# Substitutions in a minibinder against bacterial GTP pyrophosphokinase

The target is a bacterial GTP pyrophosphokinase.

Target sequence: MSTLERAIVIAAETHEGQLDKADAPYVLHPLRMMLSLSTSDERITAVLHDVVEDCGVSLEMLRAEGFSEQVLEAIDSVTRRVDESYEEFVLRAASNPIGRRVKLADLRDNSDLSRIAHPTAHDYDRIEKYHRAMDTICALEGSDGS

Starting binder: MSKKEERKERRKERTDKLLKELEQIIEDYEEAVKENGGANEELTQKLLKRLKKVIEEFEEVAKEN

Predicted complex (target, then binder):
Amino acid sequence: MSTLERAIVIAAETHEGQLDKADAPYVLHPLRMMLSLSTSDERITAVLHDVVEDCGVSLEMLRAEGFSEQVLEAIDSVTRRVDESYEEFVLRAASNPIGRRVKLADLRDNSDLSRIAHPTAHDYDRIEKYHRAMDTICALEGSDGS
Amino acid sequence: MSKKEERKERRKERTDKLLKELEQIIEDYEEAVKENGGANEELTQKLLKRLKKVIEEFEEVAKEN
């Protein structure tokens, strides 16, 4: 079974050289998400969540690394599909207990205005959409988590 | 405590230390970016140098497993 330490190395290698819209190293995003979560499966899922969507790493490659099916299912739950609406994606991510928490961390990190020097109207529209998604997830988490 | 349990606990302690170090590296970078009014090449290279050292440590821990 592969480890959090191995997952961190994979993320660092696959995101090497990538920059975000603010010219910061892209890898900081999955690292901040991972640091905000508490269980190994949540942290592994968070740190690897963009390697499939953005970097051409497949779930089969991650299976070959020895990551569990629970982690692979969680990563899949937070990887948007071609014909899926954003609202359908949010609900699907929320249906996986690990994916739900990882998606919430993703939305919080993407909503952080402190990293946007001069927010545009498009930035505010996007962040409002993210807050609605966070509200949806929190409502579902409360019904499951108590 | 068995030798196996002691080894497992030392690895957890190493990982927890590295995670705290990683968190500090990111916090220091974000504070520097705020003070500068944005990212620049100098701040990025300082961050990447510190990250590289921590990532190498994570790699060593992963190899021991």

All structures and outcomes here come from computational prediction, and none has been confirmed by experiment.

## F58Y

What does F58Y, in the binder's second helix, do?

It brings a large predicted loss. F58 rests against target E5 and I8, whereas with tyrosine the binder cannot be placed reliably. The added hydroxyl may lack room or a hydrogen-bond partner. The starting design remains the running best.

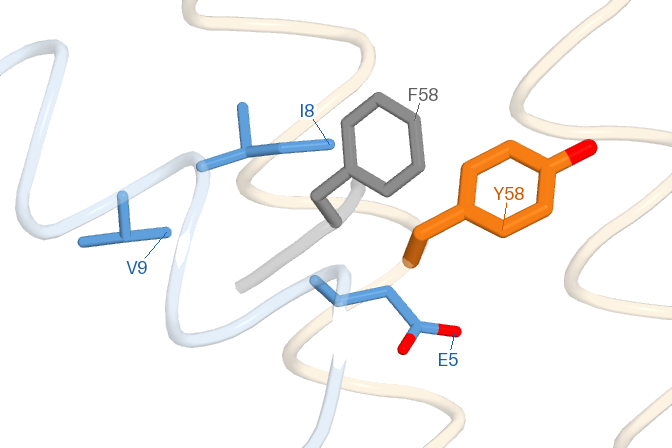
F58Y with target E5, I8 and V9; close-ups show the old side chain in gray, the new in orange and target residues in blue. Each close-up shows one of several predicted models, with close polar atoms joined by dashes; the description keeps to bonds found in a majority of the models.

## I26V

How does I26V fare in the first helix?

The result is a predicted loss, and isoleucine stays. Binder I26 lies against target L28 and R32, which valine only grazes. One carbon shorter, it probably leaves this patch underfilled.

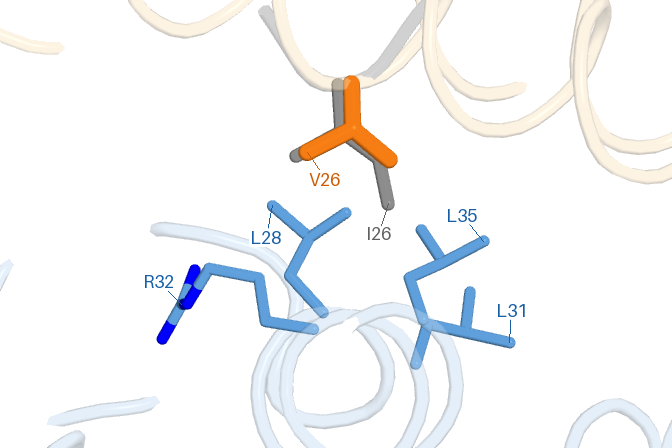
I26V with target L28, L31, R32 and L35.

## F58H

What happens with a different ring, F58H?

A large loss is predicted, so phenylalanine remains. Its contacts with target E5 and I8 give way to an uncertain binding arrangement. Histidine is smaller than phenylalanine and tyrosine larger, but both add polarity, suggesting that this site prefers a nonpolar ring.

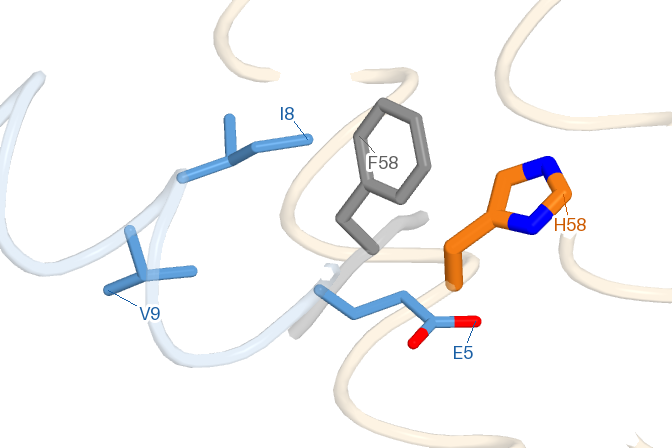
F58H with target E5, I8 and V9.

## E30R

What follows from reversing a first-helix charge with E30R?

This step is set aside as a large predicted loss. Binder E30 forms salt bridges with target R32 and R115, while arginine finds no lasting contact. Removing those pairings is the likely cost, perhaps compounded by repulsion between positive charges.

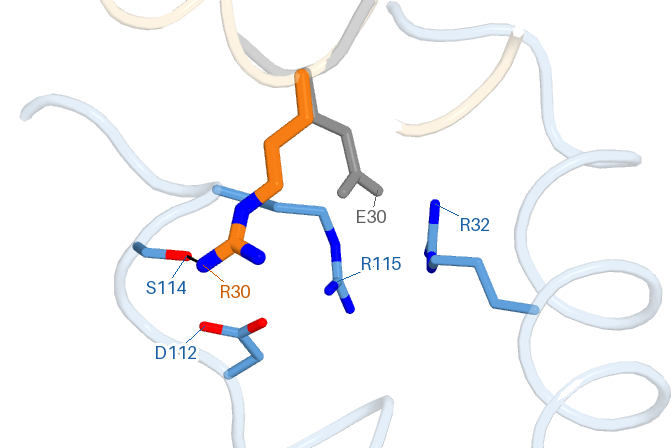
E30R with target R32, D112, S114 and R115.

## V61K

How does V61K, late in the second helix, compare with the running best?

It gives a large predicted loss and is dropped. Binder V61 sits against target E5, so lysine might seem a natural charge partner, yet no dependable arrangement emerges. Valine may be supplying a compact nonpolar fit that a long, charged side chain cannot.

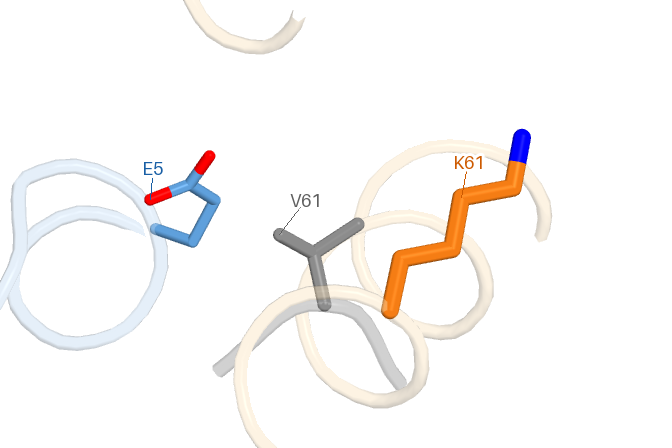
V61K with target E5.

## E30L

What does the uncharged substitution E30L do?

The prediction is a large loss, and glutamate is retained. Leucine touches target R115 but cannot reproduce the salt bridges to R32 and R115. Since it adds no positive charge, the missing carboxylate looks like the main problem.

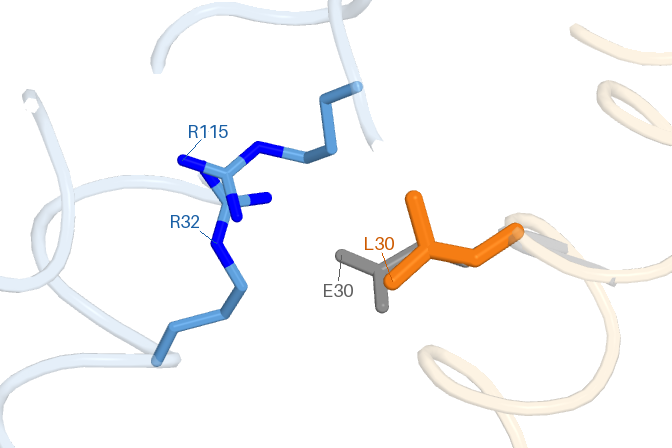
E30L with target R32 and R115.

## E23W

What comes of putting a bulky ring in the first helix with E23W?

A predicted loss follows, leaving the running best unchanged. Tryptophan meets target L35 just as glutamate does, and binder L22 now reaches L35 too. These contacts do not explain the loss, but they show that extra contact need not improve a design.

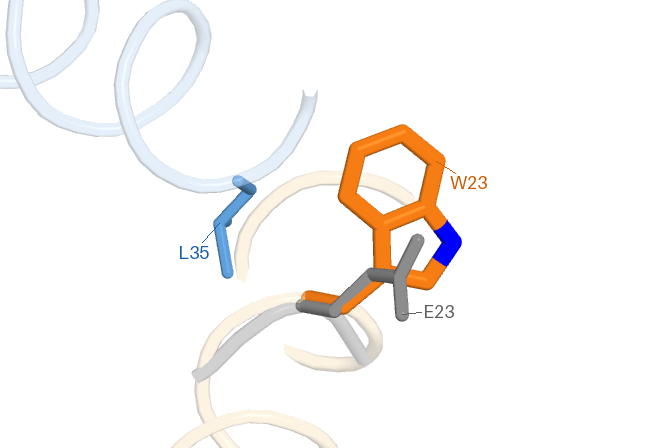
E23W with target L35.

## A39Y

How does A39Y, in the loop between the binder's helices, fare?

The prediction is essentially unchanged, and alanine stays. A39 brushes target A22 and D23, while tyrosine brushes only A22, and binder Y29 loses touch with target A24. The larger ring appears to find little to hold at this edge.

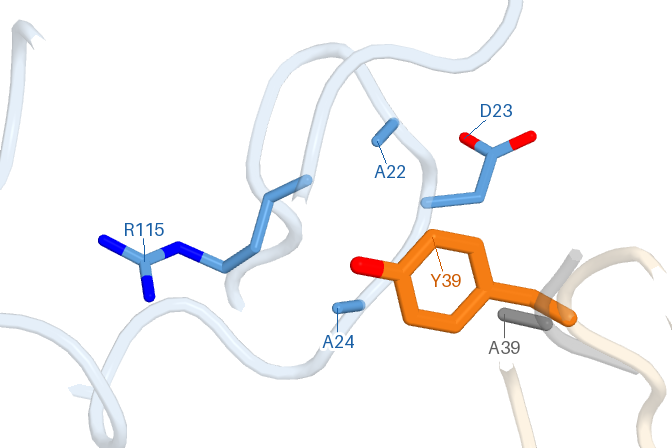
A39Y with target A22, D23, A24 and R115.

## E30I

What is the effect of E30I?

It is discarded as a large predicted loss. The salt bridges to target R32 and R115 vanish, isoleucine makes no persistent contact, and binder A62 loses its contact with target E5. Arginine, leucine and isoleucine all lack negative charge, which is probably what this position needs.

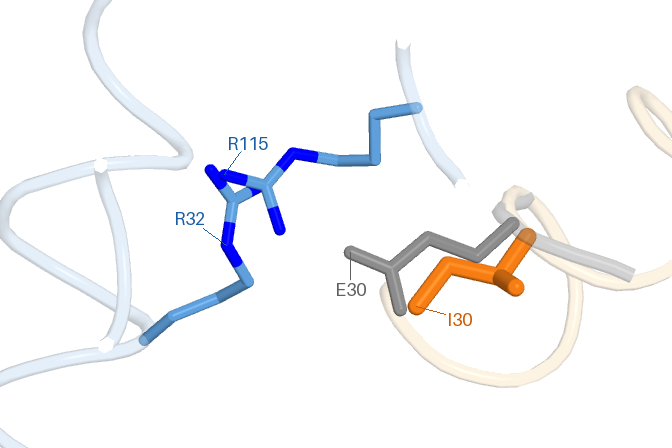
E30I with target R32 and R115.

## E23I

How does the branched side chain of E23I perform?

It produces a large predicted loss and is not kept. Binder E23 lies against target L35, seemingly an inviting neighbor for isoleucine, but the placement of the binder becomes uncertain. As with tryptophan, a hydrophobic neighbor proves a poor guide, and the cause is unclear.

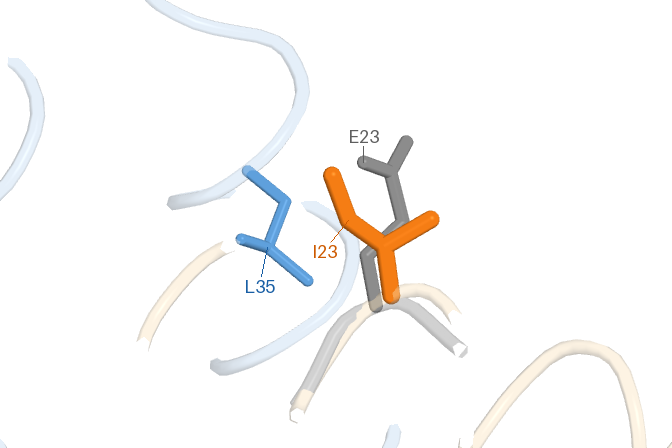
E23I with target L35.

## T15K

What does T15K change in the first helix?

A large predicted loss results, so threonine remains. Binder T15 both touches target E5 and hydrogen-bonds to it. Lysine keeps the touch but loses the bond and forms no salt bridge, while binder L19 picks up target L4. The short hydroxyl side chain probably suits the geometry better.

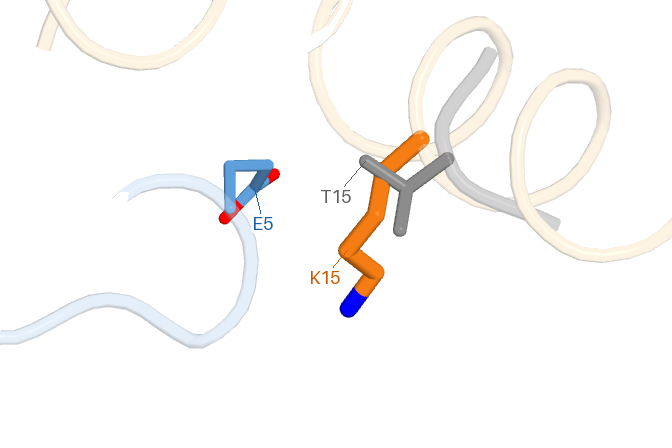
T15K with target E5.

## L47K

What happens when L47K puts a charge in the second helix?

The substitution is dropped after a large predicted loss. Binder L47 covers target P25 and L28, but lysine holds neither, and binder I26 also loses L28. A charged group seems to unsettle this hydrophobic cluster beyond its own position.

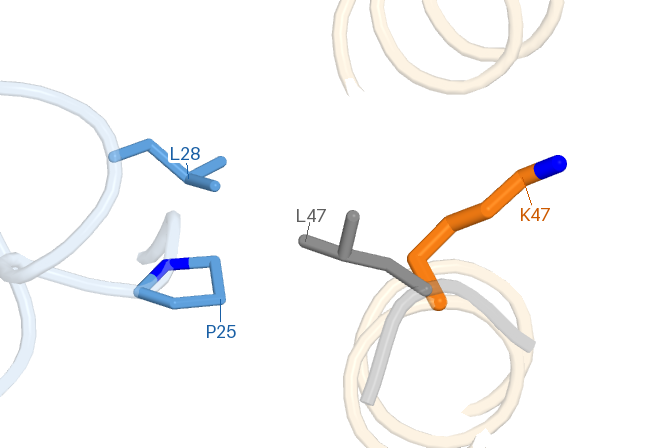
L47K with target P25 and L28.

## L19I

How much does the swap of isomers in L19I matter?

It amounts to a predicted loss, and leucine stays. Binder L19 contacts target L35, whereas isoleucine meets M34 instead, and binder I26 loses target R32. Branching closer to the backbone may shift how the first helix sits, even at equal size.

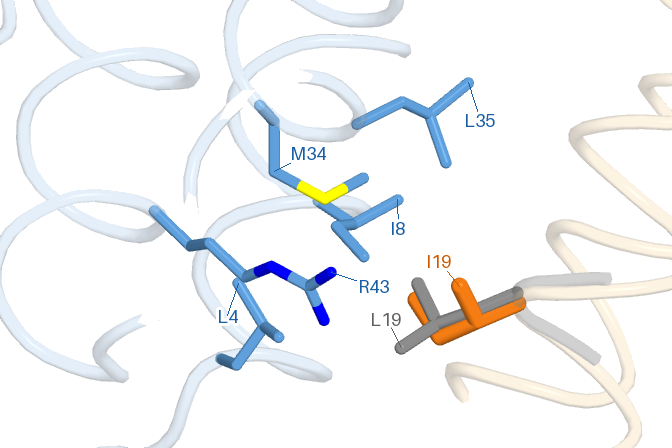
L19I with target L4, I8, M34, L35 and R43.

## Y29F

What does removing a first-helix hydroxyl with Y29F do?

The outcome is a large predicted loss, so tyrosine is retained. Binder Y29 nestles against target A24 and L28; with phenylalanine, the complex is too uncertain to interpret. The hydroxyl appears to matter, although no hydrogen bond to the target is seen that would explain why.

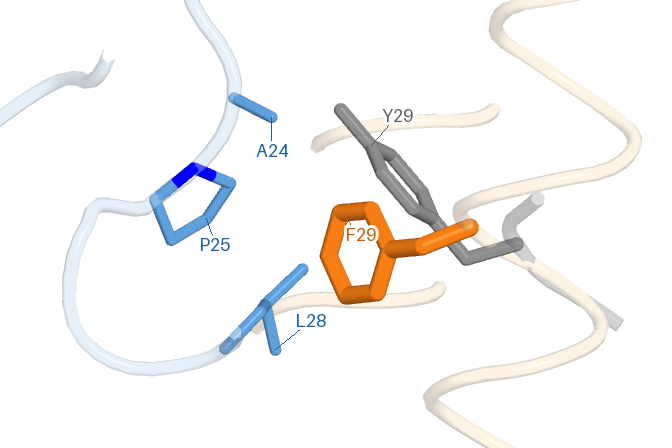
Y29F with target A24, P25 and L28.

## I55V

How does shortening a second-helix side chain with I55V turn out?

It yields a predicted gain and becomes the running best. Binder I55 contacts target A12, and valine keeps that contact while adding V9. The smaller side chain may let the helices settle closer together. The same trim is a loss at binder position 26, so the best size depends on the site.

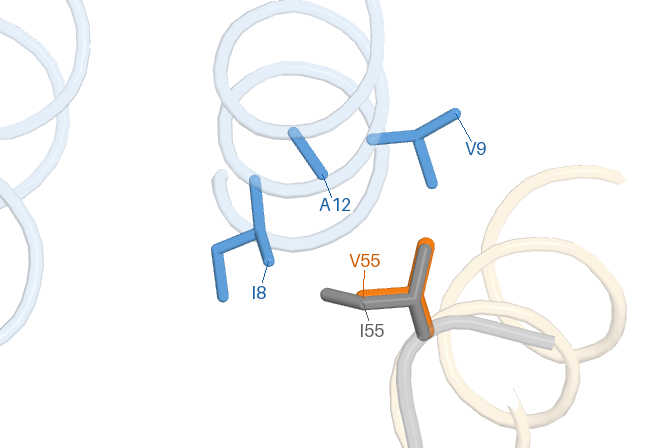
I55V with target I8, V9 and A12.

## E6R

With I55V in place, what does E6R do near the binder's N-terminus?

A further gain is predicted, and the running best now carries I55V+E6R. Neither glutamate nor arginine here makes a sustained contact with the target, so the interface offers no direct explanation. An effect on the binder's own helix or overall charge is possible.

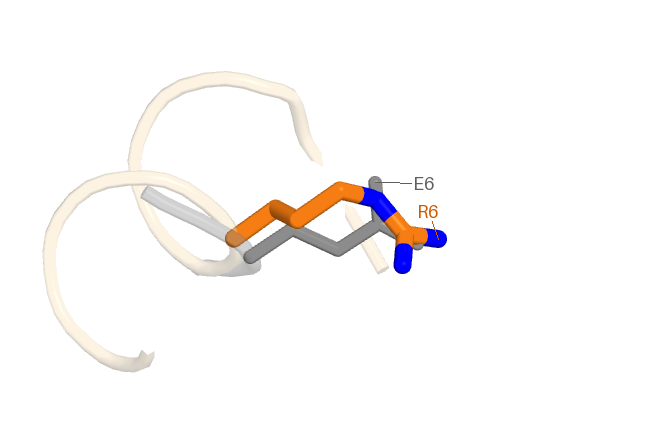
E6R, with no target residue near enough to be drawn.

## R11K

How does R11K, which preserves a first-helix charge, compare with the running best?

There is no appreciable predicted change, and arginine is kept. Binder R11 has no stable target contact, and lysine only skims target T3. The position seems peripheral enough to accept either.

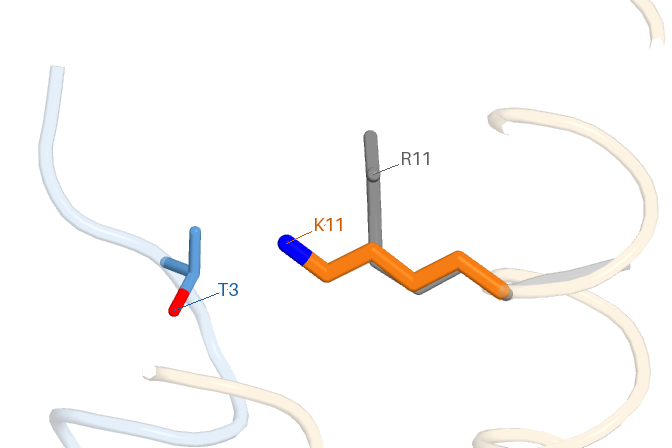
R11K with target T3.

## E23K

What does the charge reversal E23K do to the running best?

It causes a large predicted loss and is left out. Glutamate's contact with target L35 is replaced by a complex with no well-defined arrangement. Tryptophan, isoleucine and lysine all remove the negative charge, so that charge may matter, although binder E23 shows no salt bridge to the target.

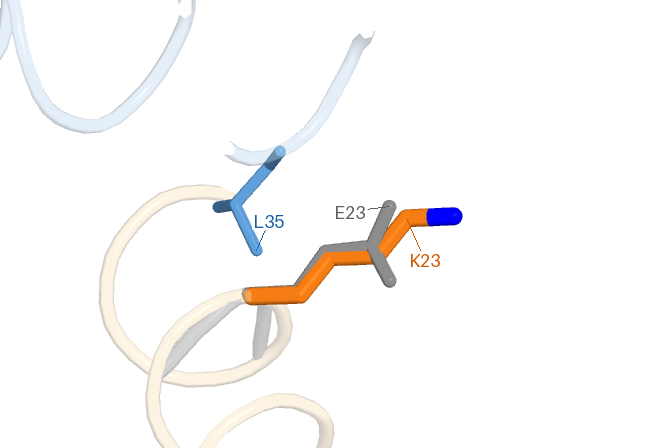
E23K with target L35.

## L51F

What comes of enlarging a second-helix side chain with L51F?

The predicted result is about even, so leucine remains. Binder L51 lightly touches target V27 and L31, while phenylalanine presses against both and reaches A12. Binder L48, however, loses target P25, so the fuller fit in one place may be offset in another.

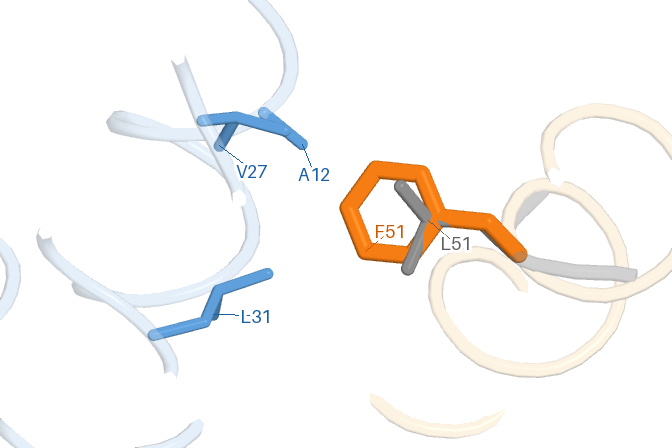
L51F with target A12, V27 and L31.

## The resulting design

The best design overall is I55V+E6R, a large predicted gain over the start, with a confidently modelled interface.

Final binder: MSKKERRKERRKERTDKLLKELEQIIEDYEEAVKENGGANEELTQKLLKRLKKVVEEFEEVAKEN

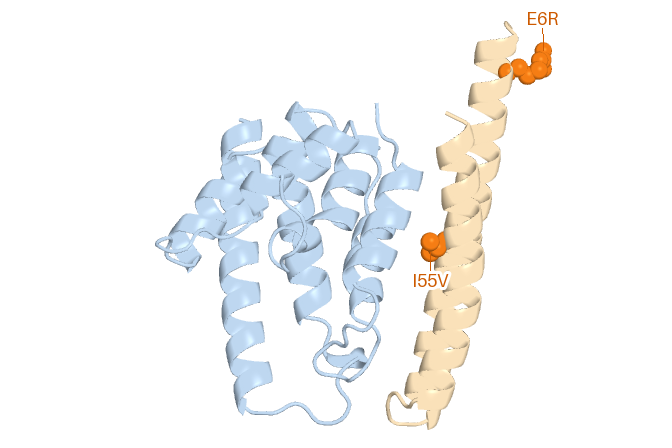
The whole final complex, with the target in pale blue, the binder in pale orange and the side chains of I55V+E6R as orange spheres.

## What the target wants from a binder

The predictions favor closely fitted hydrophobic side chains along both binder helices. Around target A24, P25 and L28, they favor binder Y29 with its hydroxyl, the full length of I26 and an uncharged L47. Leucine at binder position 19 suits target L35. Along target E5, I8, V9 and A12, they favor the nonpolar ring of binder F58 and compact valines at 55 and 61.

The polar preferences are just as specific. Binder T15 supplies a hydrogen bond to target E5, and binder E30 a negative charge for target R32, the salt bridge that persists in the final design. Glutamate at binder position 23 and arginine at 6 are also favored, for reasons the contacts leave open.

The predictions argue against polar rings at binder position 58, lysine at 15, 47 or 61, and giving up the glutamate at 23 or 30. Added bulk at 39 or 51 brings no predicted benefit. Shape and charge suited to each site appear to count for more than simply touching more of the target.